# Substitutions in a minibinder against bacterial dihydrofolate reductase

The surface this minibinder covers on bacterial dihydrofolate reductase is built from two helices, nearby strands and loops, and the end of the chain. Acidic side chains lie there among tyrosines, leucines and a few basic residues. The binder, 63 residues long, lays two helices across it.

Target sequence: MIVSAIVAAASNHVIGDGAGLPWHLSTDMKYFKRVTLDHHVIMGRKTFDSIDRPLPKRTNIVITRDLLYAGTGILVAHSVEEALTIAYDNDETEAFIVGGGEIYRESMAYCDKIYLTRVLAEPAGSVFFPELDPATWELSSSEAHPASEKDDHAFVIEVYTRKQ

Starting binder sequence: MESEFKHFLQRAFRDFSKFLKDAGISSEDSALILLEFSEMWRPAMEKFIEIMNKRRLNREGNQ

Backbone model:
Amino acid sequence: MIVSAIVAAASNHVIGDGAGLPWHLSTDMKYFKRVTLDHHVIMGRKTFDSIDRPLPKRTNIVITRDLLYAGTGILVAHSVEEALTIAYDNDETEAFIVGGGEIYRESMAYCDKIYLTRVLAEPAGSVFFPELDPATWELSSSEAHPASEKDDHAFVIEVYTRKQ
Amino acid sequence: MESEFKHFLQRAFRDFSKFLKDAGISSEDSALILLEFSEMWRPAMEKFIEIMNKRRLNREGNQ
Repeated sequence: MIVSAIVAAASNHVIGDGAGLPWHLSTDMKYFKRVTLDHHVIMGRKTFDSIDRPLPKRTNIVITRDLLYAGTGILVAHSVEEALTIAYDNDETEAFIVGGGEIYRESMAYCDKIYLTRVLAEPAGSVFFPELDPATWELSSSEAHPASEKDDHAFVIEVYTRKQ
Repeated sequence: MESEFKHFLQRAFRDFSKFLKDAGISSEDSALILLEFSEMWRPAMEKFIEIMNKRRLNREGNQ
């Protein structure tokens, strides 16, 4: 099973301010959907609370330490390791870590791939994506996208693979 | 090596989860035990990655 993180991070590594995303990128939202569709998506409770409903046509796994937590249309795990085991037991080919900051940090050692949308902006924020160590991660692809009516900022879609 | 070690940990989780279920441990108690198990494995995985990176850098330096 491939373990992937998928994230949009600003040039200053900001991914959020605790209140939501500091940008609107329709093209990146379509990319996120295309890459994650029909897969397991793994997130922390705060990230799940920031969306109105489970992501459609994906198996949503929510990580929380609340042993009594339950929700409609989701699977519950109590650690990254348990969430990855659920996906593995369901014959998943590629599982996606979709945030937030604590979950990215806790899962990084397990990741084989990182789908990084680098947003060409420097917003204020308090939630960060860690800098990728070039001793561990190799850039496999890069695609630049301009700002537009649908996208608040220019961005670069990058894919990193863990060095063997 | 990293992939094989990750698969070993995932199988250890599954096998331990099955053991707890077969022993009649409740879902709630199993979740608590498996949480503690997770917290033991994560530092080991992080250390393994650190060691593998050092080995790779040494091979690159010798080539």

All structures and binding effects here are computed predictions, not experimental measurements. Each design is compared with the working design, the best one so far, which is initially the starting sequence.

## Helix 2 and the target's charged side chains

With A31→M + E39→R, predicted binding comes out weaker than for the working design. Binder A31 rests against target H78, and binder E39 forms a salt bridge with target R65. The variant cannot be placed reliably, so its contacts are unknown. An arginine facing another arginine could be repelled, but the larger methionine may also contribute.

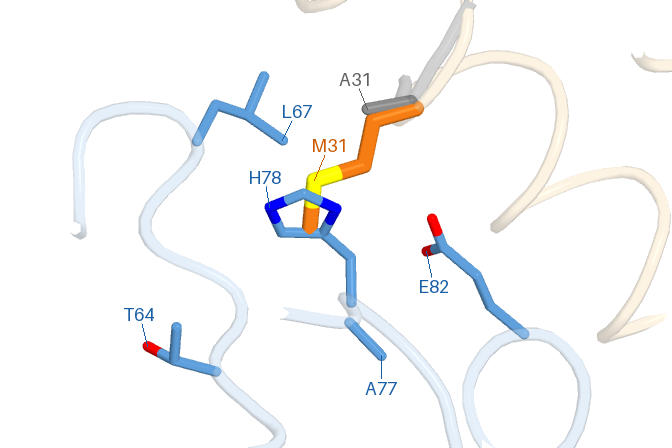
A31→M is overlaid on the earlier pose near target L67, H78 and E82, with the old side chain gray, the new one orange and target residues blue. Throughout, dashed lines are the polar contacts of just the one model drawn; the text counts only contacts that most of the models share.

The E39→D + R42→I form of the binder is predicted to grip the target less tightly. Binder R42 normally makes salt bridges with target E81 and E106. No dependable pose emerges, but isoleucine cannot pair with these acids, and the shorter aspartate may struggle to reach target R65.

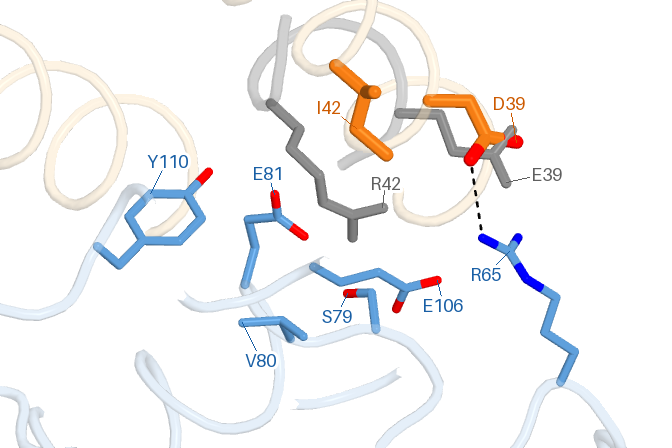
E39→D + R42→I is shown with target R65, E81 and E106.

Note on E46→L: computed binding goes down. Binder E46 only grazes target A109, and the leucine's placement is uncertain, so the contacts do not explain the loss.

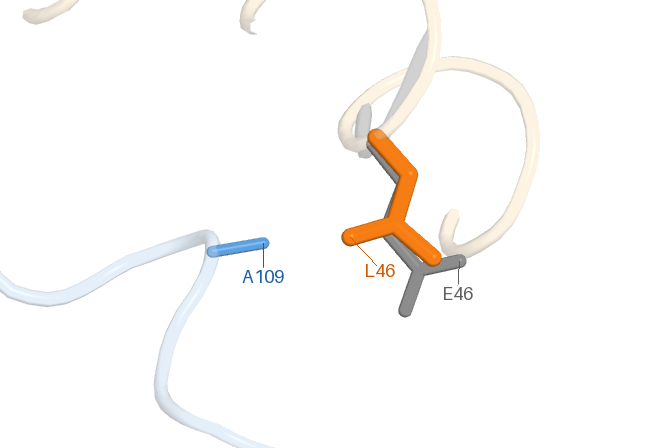
E46→L is shown beside target A109.

## Polar contacts along both helices

Our model suggests that K6→F hinders recognition of the target. On helix 1, binder K6 lies against target V3 and Y110, donates a hydrogen bond to the Y110 backbone and pairs with target D112. The variant has no trustworthy pose, but a phenyl ring can supply neither polar interaction, which probably accounts for the cost.

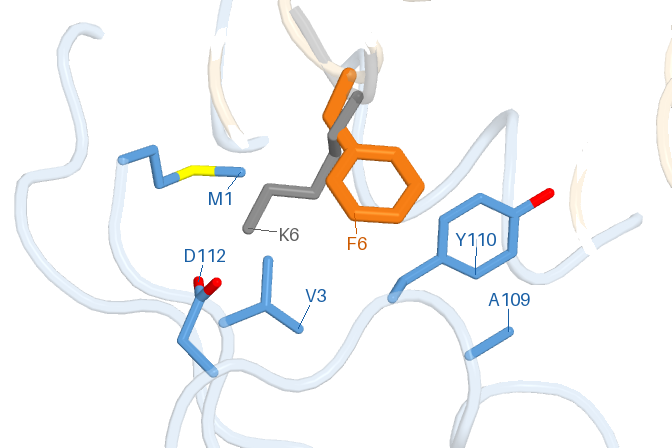
K6→F is overlaid on the earlier pose near target V3, Y110 and D112.

The binder is changed by A31→I + R59→A, and what follows is a predicted impairment of binding. Binder A31 contacts target H78, while binder R59 just brushes target Q164. The new arrangement is unresolved. Both designs that enlarge position 31 fare worse, which could mean space is tight, but each carries a second substitution.

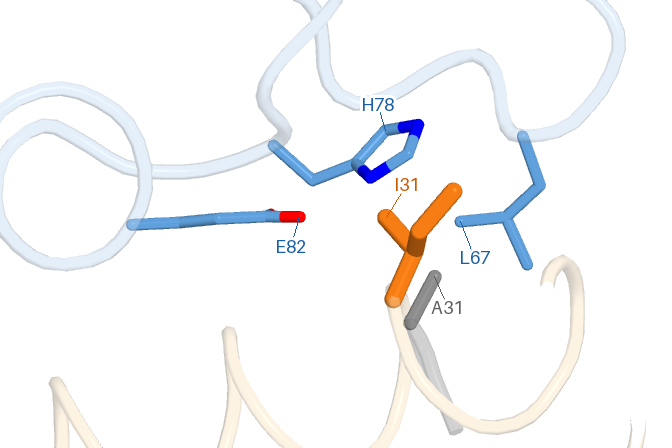
A31→I is overlaid on the earlier pose near target L67, H78 and E82.

The R56→Q variant should bind the target less tightly than the working design. Binder R56, near the end of helix 2, hydrogen-bonds to the backbone of target A135, K163 and Q164 and lies along the latter two. Where glutamine would sit is unclear, but it is shorter and uncharged, and probably cannot span the same groups.

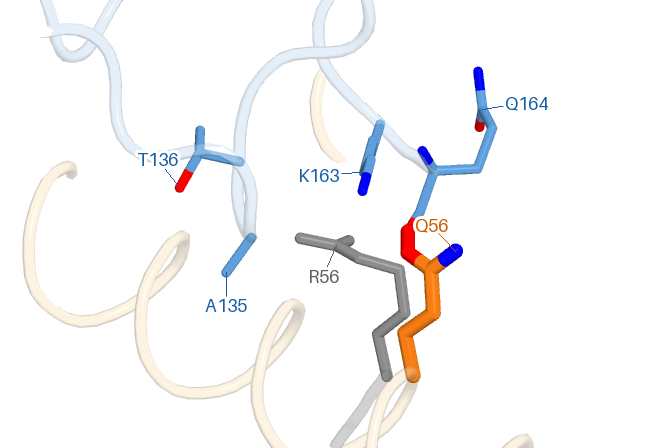
R56→Q is shown with target A135, K163 and Q164.

With R42→K, modelled binding comes out weaker than for the working design. The positive charge remains, yet the complex is no longer placed with confidence. Arginine's broad guanidinium group may engage target E81 and E106 together in a way that lysine's single amino group cannot.

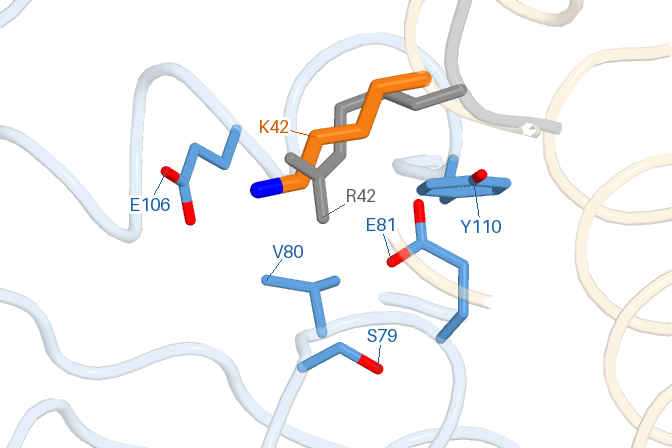
R42→K is overlaid on the earlier pose near target E81, E106 and Y110.

The S38→Q form is expected to hold the target less tightly. Binder S38 hydrogen-bonds to target S79 and sits against target E81. The variant yields no reliable structure, though a plausible reading is that this close approach suits a small hydroxyl better than a long amide.

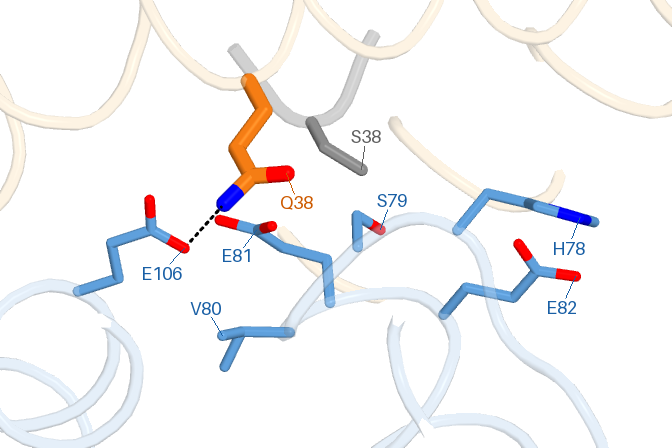
S38→Q is shown with target S79, E81 and E82.

Note on R14→E: predicted binding goes down. Binder R14, on helix 1, forms a salt bridge with target D89. The glutamate's contacts cannot be assigned, but reversing the charge would put two acids close together, where they may repel. The starting sequence remains the working design.

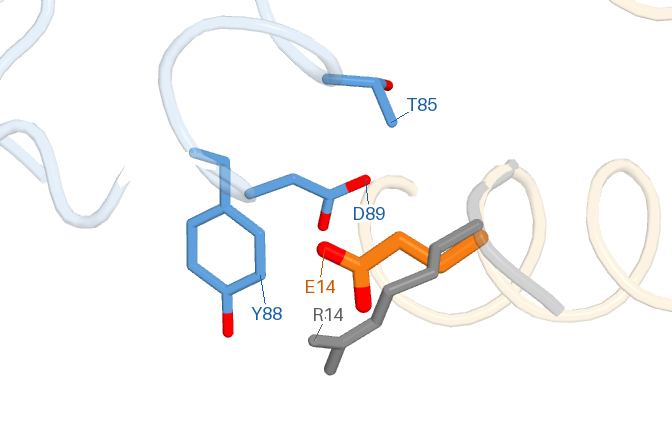
R14→E is overlaid on the earlier pose near target T85, Y88 and D89.

## Around target Y88 and Y110

Our model suggests that Q10→L greatly enhances recognition of the target. On helix 1, binder Q10 touches target Y88, whereas leucine meets both L84 and Y88. Binder H7 and R11 also settle against that tyrosine, while binder R14 loses its salt bridge to target D89. A nonpolar side chain probably suits this patch because it can be buried without stranding a polar amide. This becomes the working design.

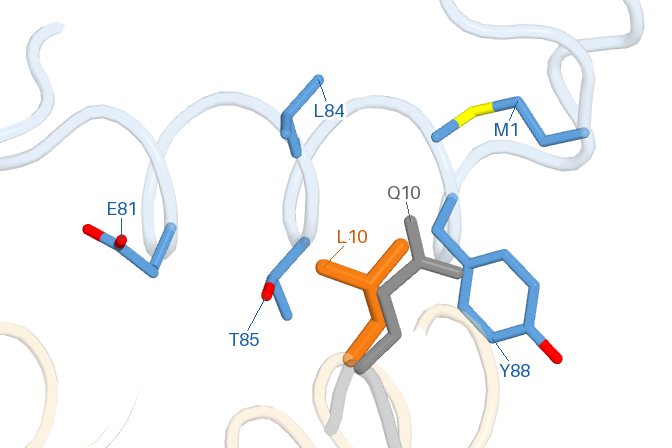
Q10→L is shown with target L84, T85 and Y88.

The binder is changed by M45→F, and what follows is a predicted enhancement of binding. On helix 2, both side chains lie against target A109 and Y110, so the gain may reflect how a rigid aromatic ring fits the same partners. Elsewhere, binder L9 picks up contact with target E81, and binder N53 loses its hydrogen bond to target T136. F45 is carried forward alongside L10.

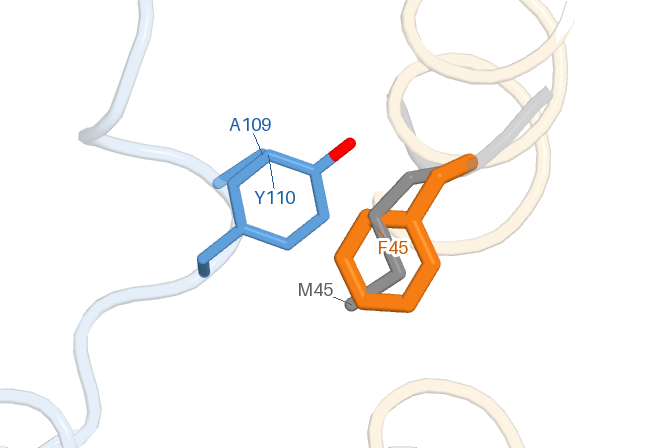
M45→F is shown with target A109 and Y110.

The E28→G + F45→L variant should bind far less tightly than the working design. Glycine gives up most of binder E28's contact with target L67, while leucine still reaches target A109 and Y110. Binder R42 loses its salt bridge to target E106, although binder R14 regains its bridge to target D89. Removing the ring may loosen the fit, and glycine may destabilize helix 2, but the two effects cannot be separated.

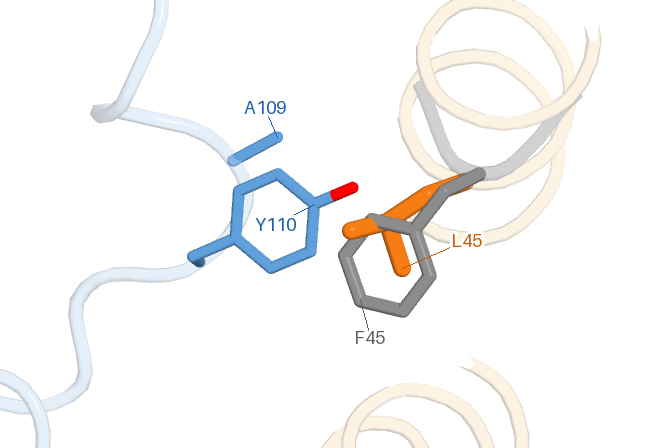
F45→L is shown with target A109 and Y110.

## Near the target's C terminus

With I49→E, computed binding comes out weaker than for the working design. Either side chain only skims target A109 and R162, and binder L9 slips away from target E81. These small differences do not explain the result well.

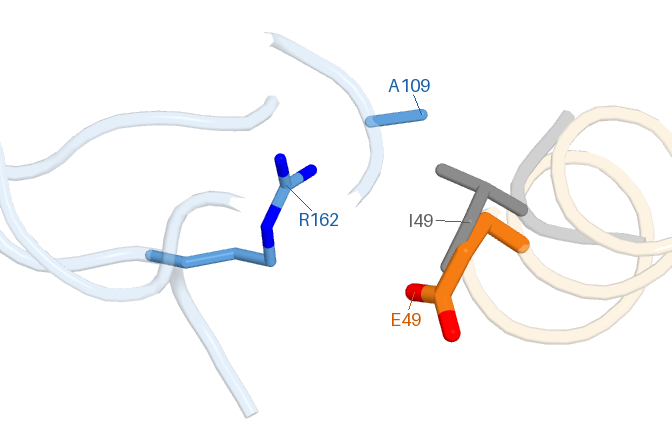
I49→E is shown with target A109 and R162.

The R56→Y form is predicted to grip the target much less tightly. In the working design, binder R56 hydrogen-bonds to the backbone of target A135 and rests on target K163 and Q164. Tyrosine keeps only the Q164 contact. Together with the glutamine result, this suggests that the site favors arginine's combination of reach, charge and hydrogen-bond donors.

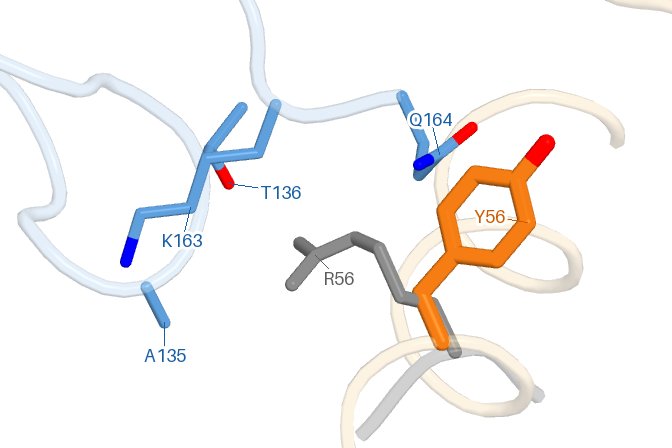
R56→Y is shown with target A135, K163 and Q164.

Note on E2→I + W41→Q: predicted binding goes up. Binder position 2 trades a glancing contact with target Q164 for one with target R162. Binder W41 brushes target Y110, and glutamine lightly touches both Y110 and E81. The salt bridge from binder R14 to target D89 returns, while binder L9 leaves target E81. Such marginal contacts give no clear explanation, and neither substitution can be credited alone. Both enter the working design.

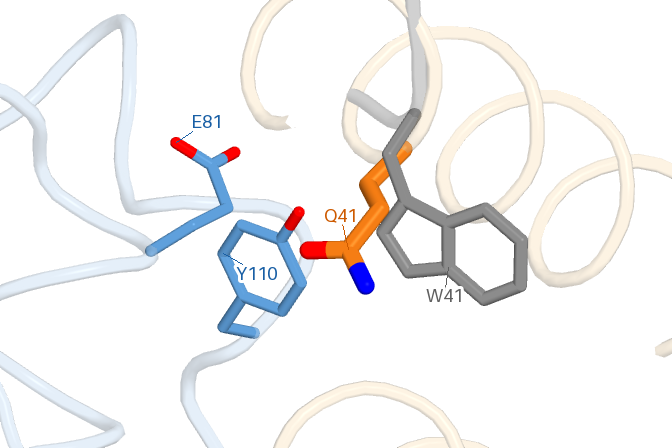
W41→Q is shown with target E81 and Y110.

## The target's Y88 helix and L67 loop

Our model suggests that R14→Y + E28→F hinders recognition of the target. Tyrosine stays against target D89 but cannot form a salt bridge, and binder R11 loses its hydrogen bond and packing with target Y88. Phenylalanine reaches target L67 and L68, where the glutamate had only a faint contact with L67. The added packing apparently fails to offset the losses along helix 1, though neither substitution is tested alone.

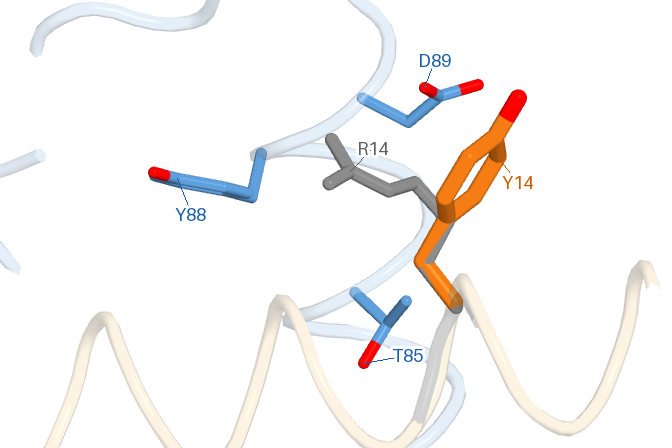
R14→Y is shown with target T85, Y88 and D89.

The binder is changed by L10→T + Q41→H, and what follows is a large predicted impairment. Threonine contacts target T85 and Y88 in place of L84 and Y88, and histidine makes no lasting contact with the target. Binder R11 again lets go of target Y88. Given the earlier effect of leucine, a smaller, more polar residue at position 10 is a likely cause, but the histidine may share responsibility.

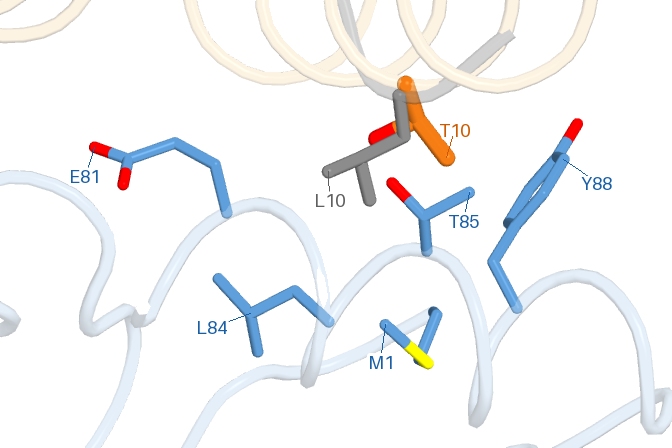
L10→T is shown with target L84, T85 and Y88.

The L32→V variant should bind about as well as the working design. Binder L32 leans on target L67, which the shorter valine hardly reaches. That contact appears to contribute little, and the working design keeps its leucine.

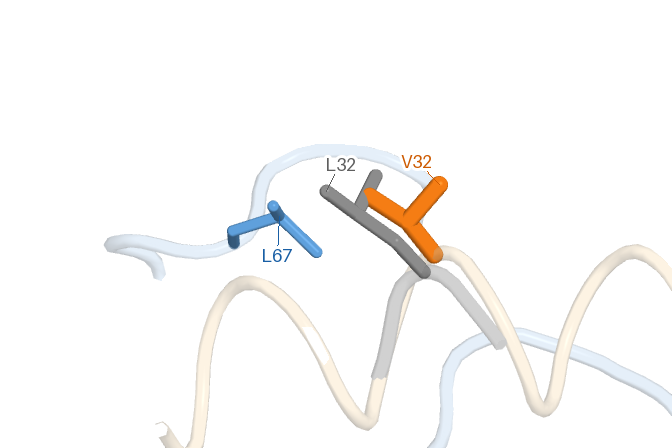
L32→V is shown beside target L67.

With L10→I, predicted binding comes out about equal to the working design. Isoleucine lies against target T85 and Y88, giving up L84. Binder H7 gains contact with target M1, and binder R14 shifts from target D89 to T85, losing its salt bridge. Isoleucine has the same partners as threonine did, which suggests that nonpolar bulk matters more here than touching L84 in particular. The substitution is not carried forward.

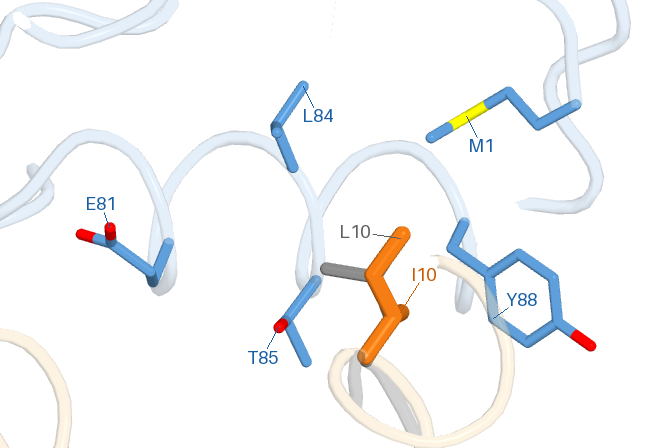
L10→I is shown with target L84, T85 and Y88.

## The interface as a whole

The best design overall carries E2→I + Q10→L + W41→Q + M45→F. It is predicted to bind far better than the starting sequence, and its interface is modelled with confidence.

Final binder sequence: MISEFKHFLLRAFRDFSKFLKDAGISSEDSALILLEFSEMQRPAFEKFIEIMNKRRLNREGNQ

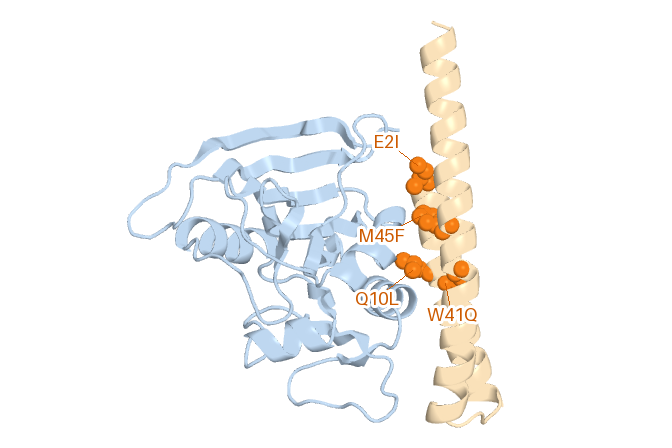
The final complex shows the target in pale blue and the binder in pale orange, with side chains that differ from the start as orange spheres.

The predictions favor a binder that places hydrophobic side chains against the target's Y88 and Y110. Binder position 10 does best with leucine or isoleucine against Y88, with binder H7 and R11 gathered around the same ring. At binder position 45, phenylalanine is the best residue tried against target A109 and Y110. Binder I2 and Q41 are favored as a pair, for reasons the contacts leave open.

Around these sites, the predictions favor specific polar side chains on the binder: lysine at 6 for target D112 and the Y110 backbone, a small serine at 38 for target S79, arginine at 42 for target E81 and E106, and arginine at 56 for the backbone of target A135. Glutamate at 39 complements target R65, although it is only ever changed along with another residue. The contact made by binder L32 and the salt bridge made by binder R14 appear more dispensable.

The changes to avoid, by these predictions, are a polar residue at binder position 10, an acid facing target D89, a longer side chain at binder position 38, and replacement of binder K6, R42 or R56. Even keeping the charge is not enough at position 42. Lightly touching positions also need care, since both E46→L and I49→E lower predicted binding.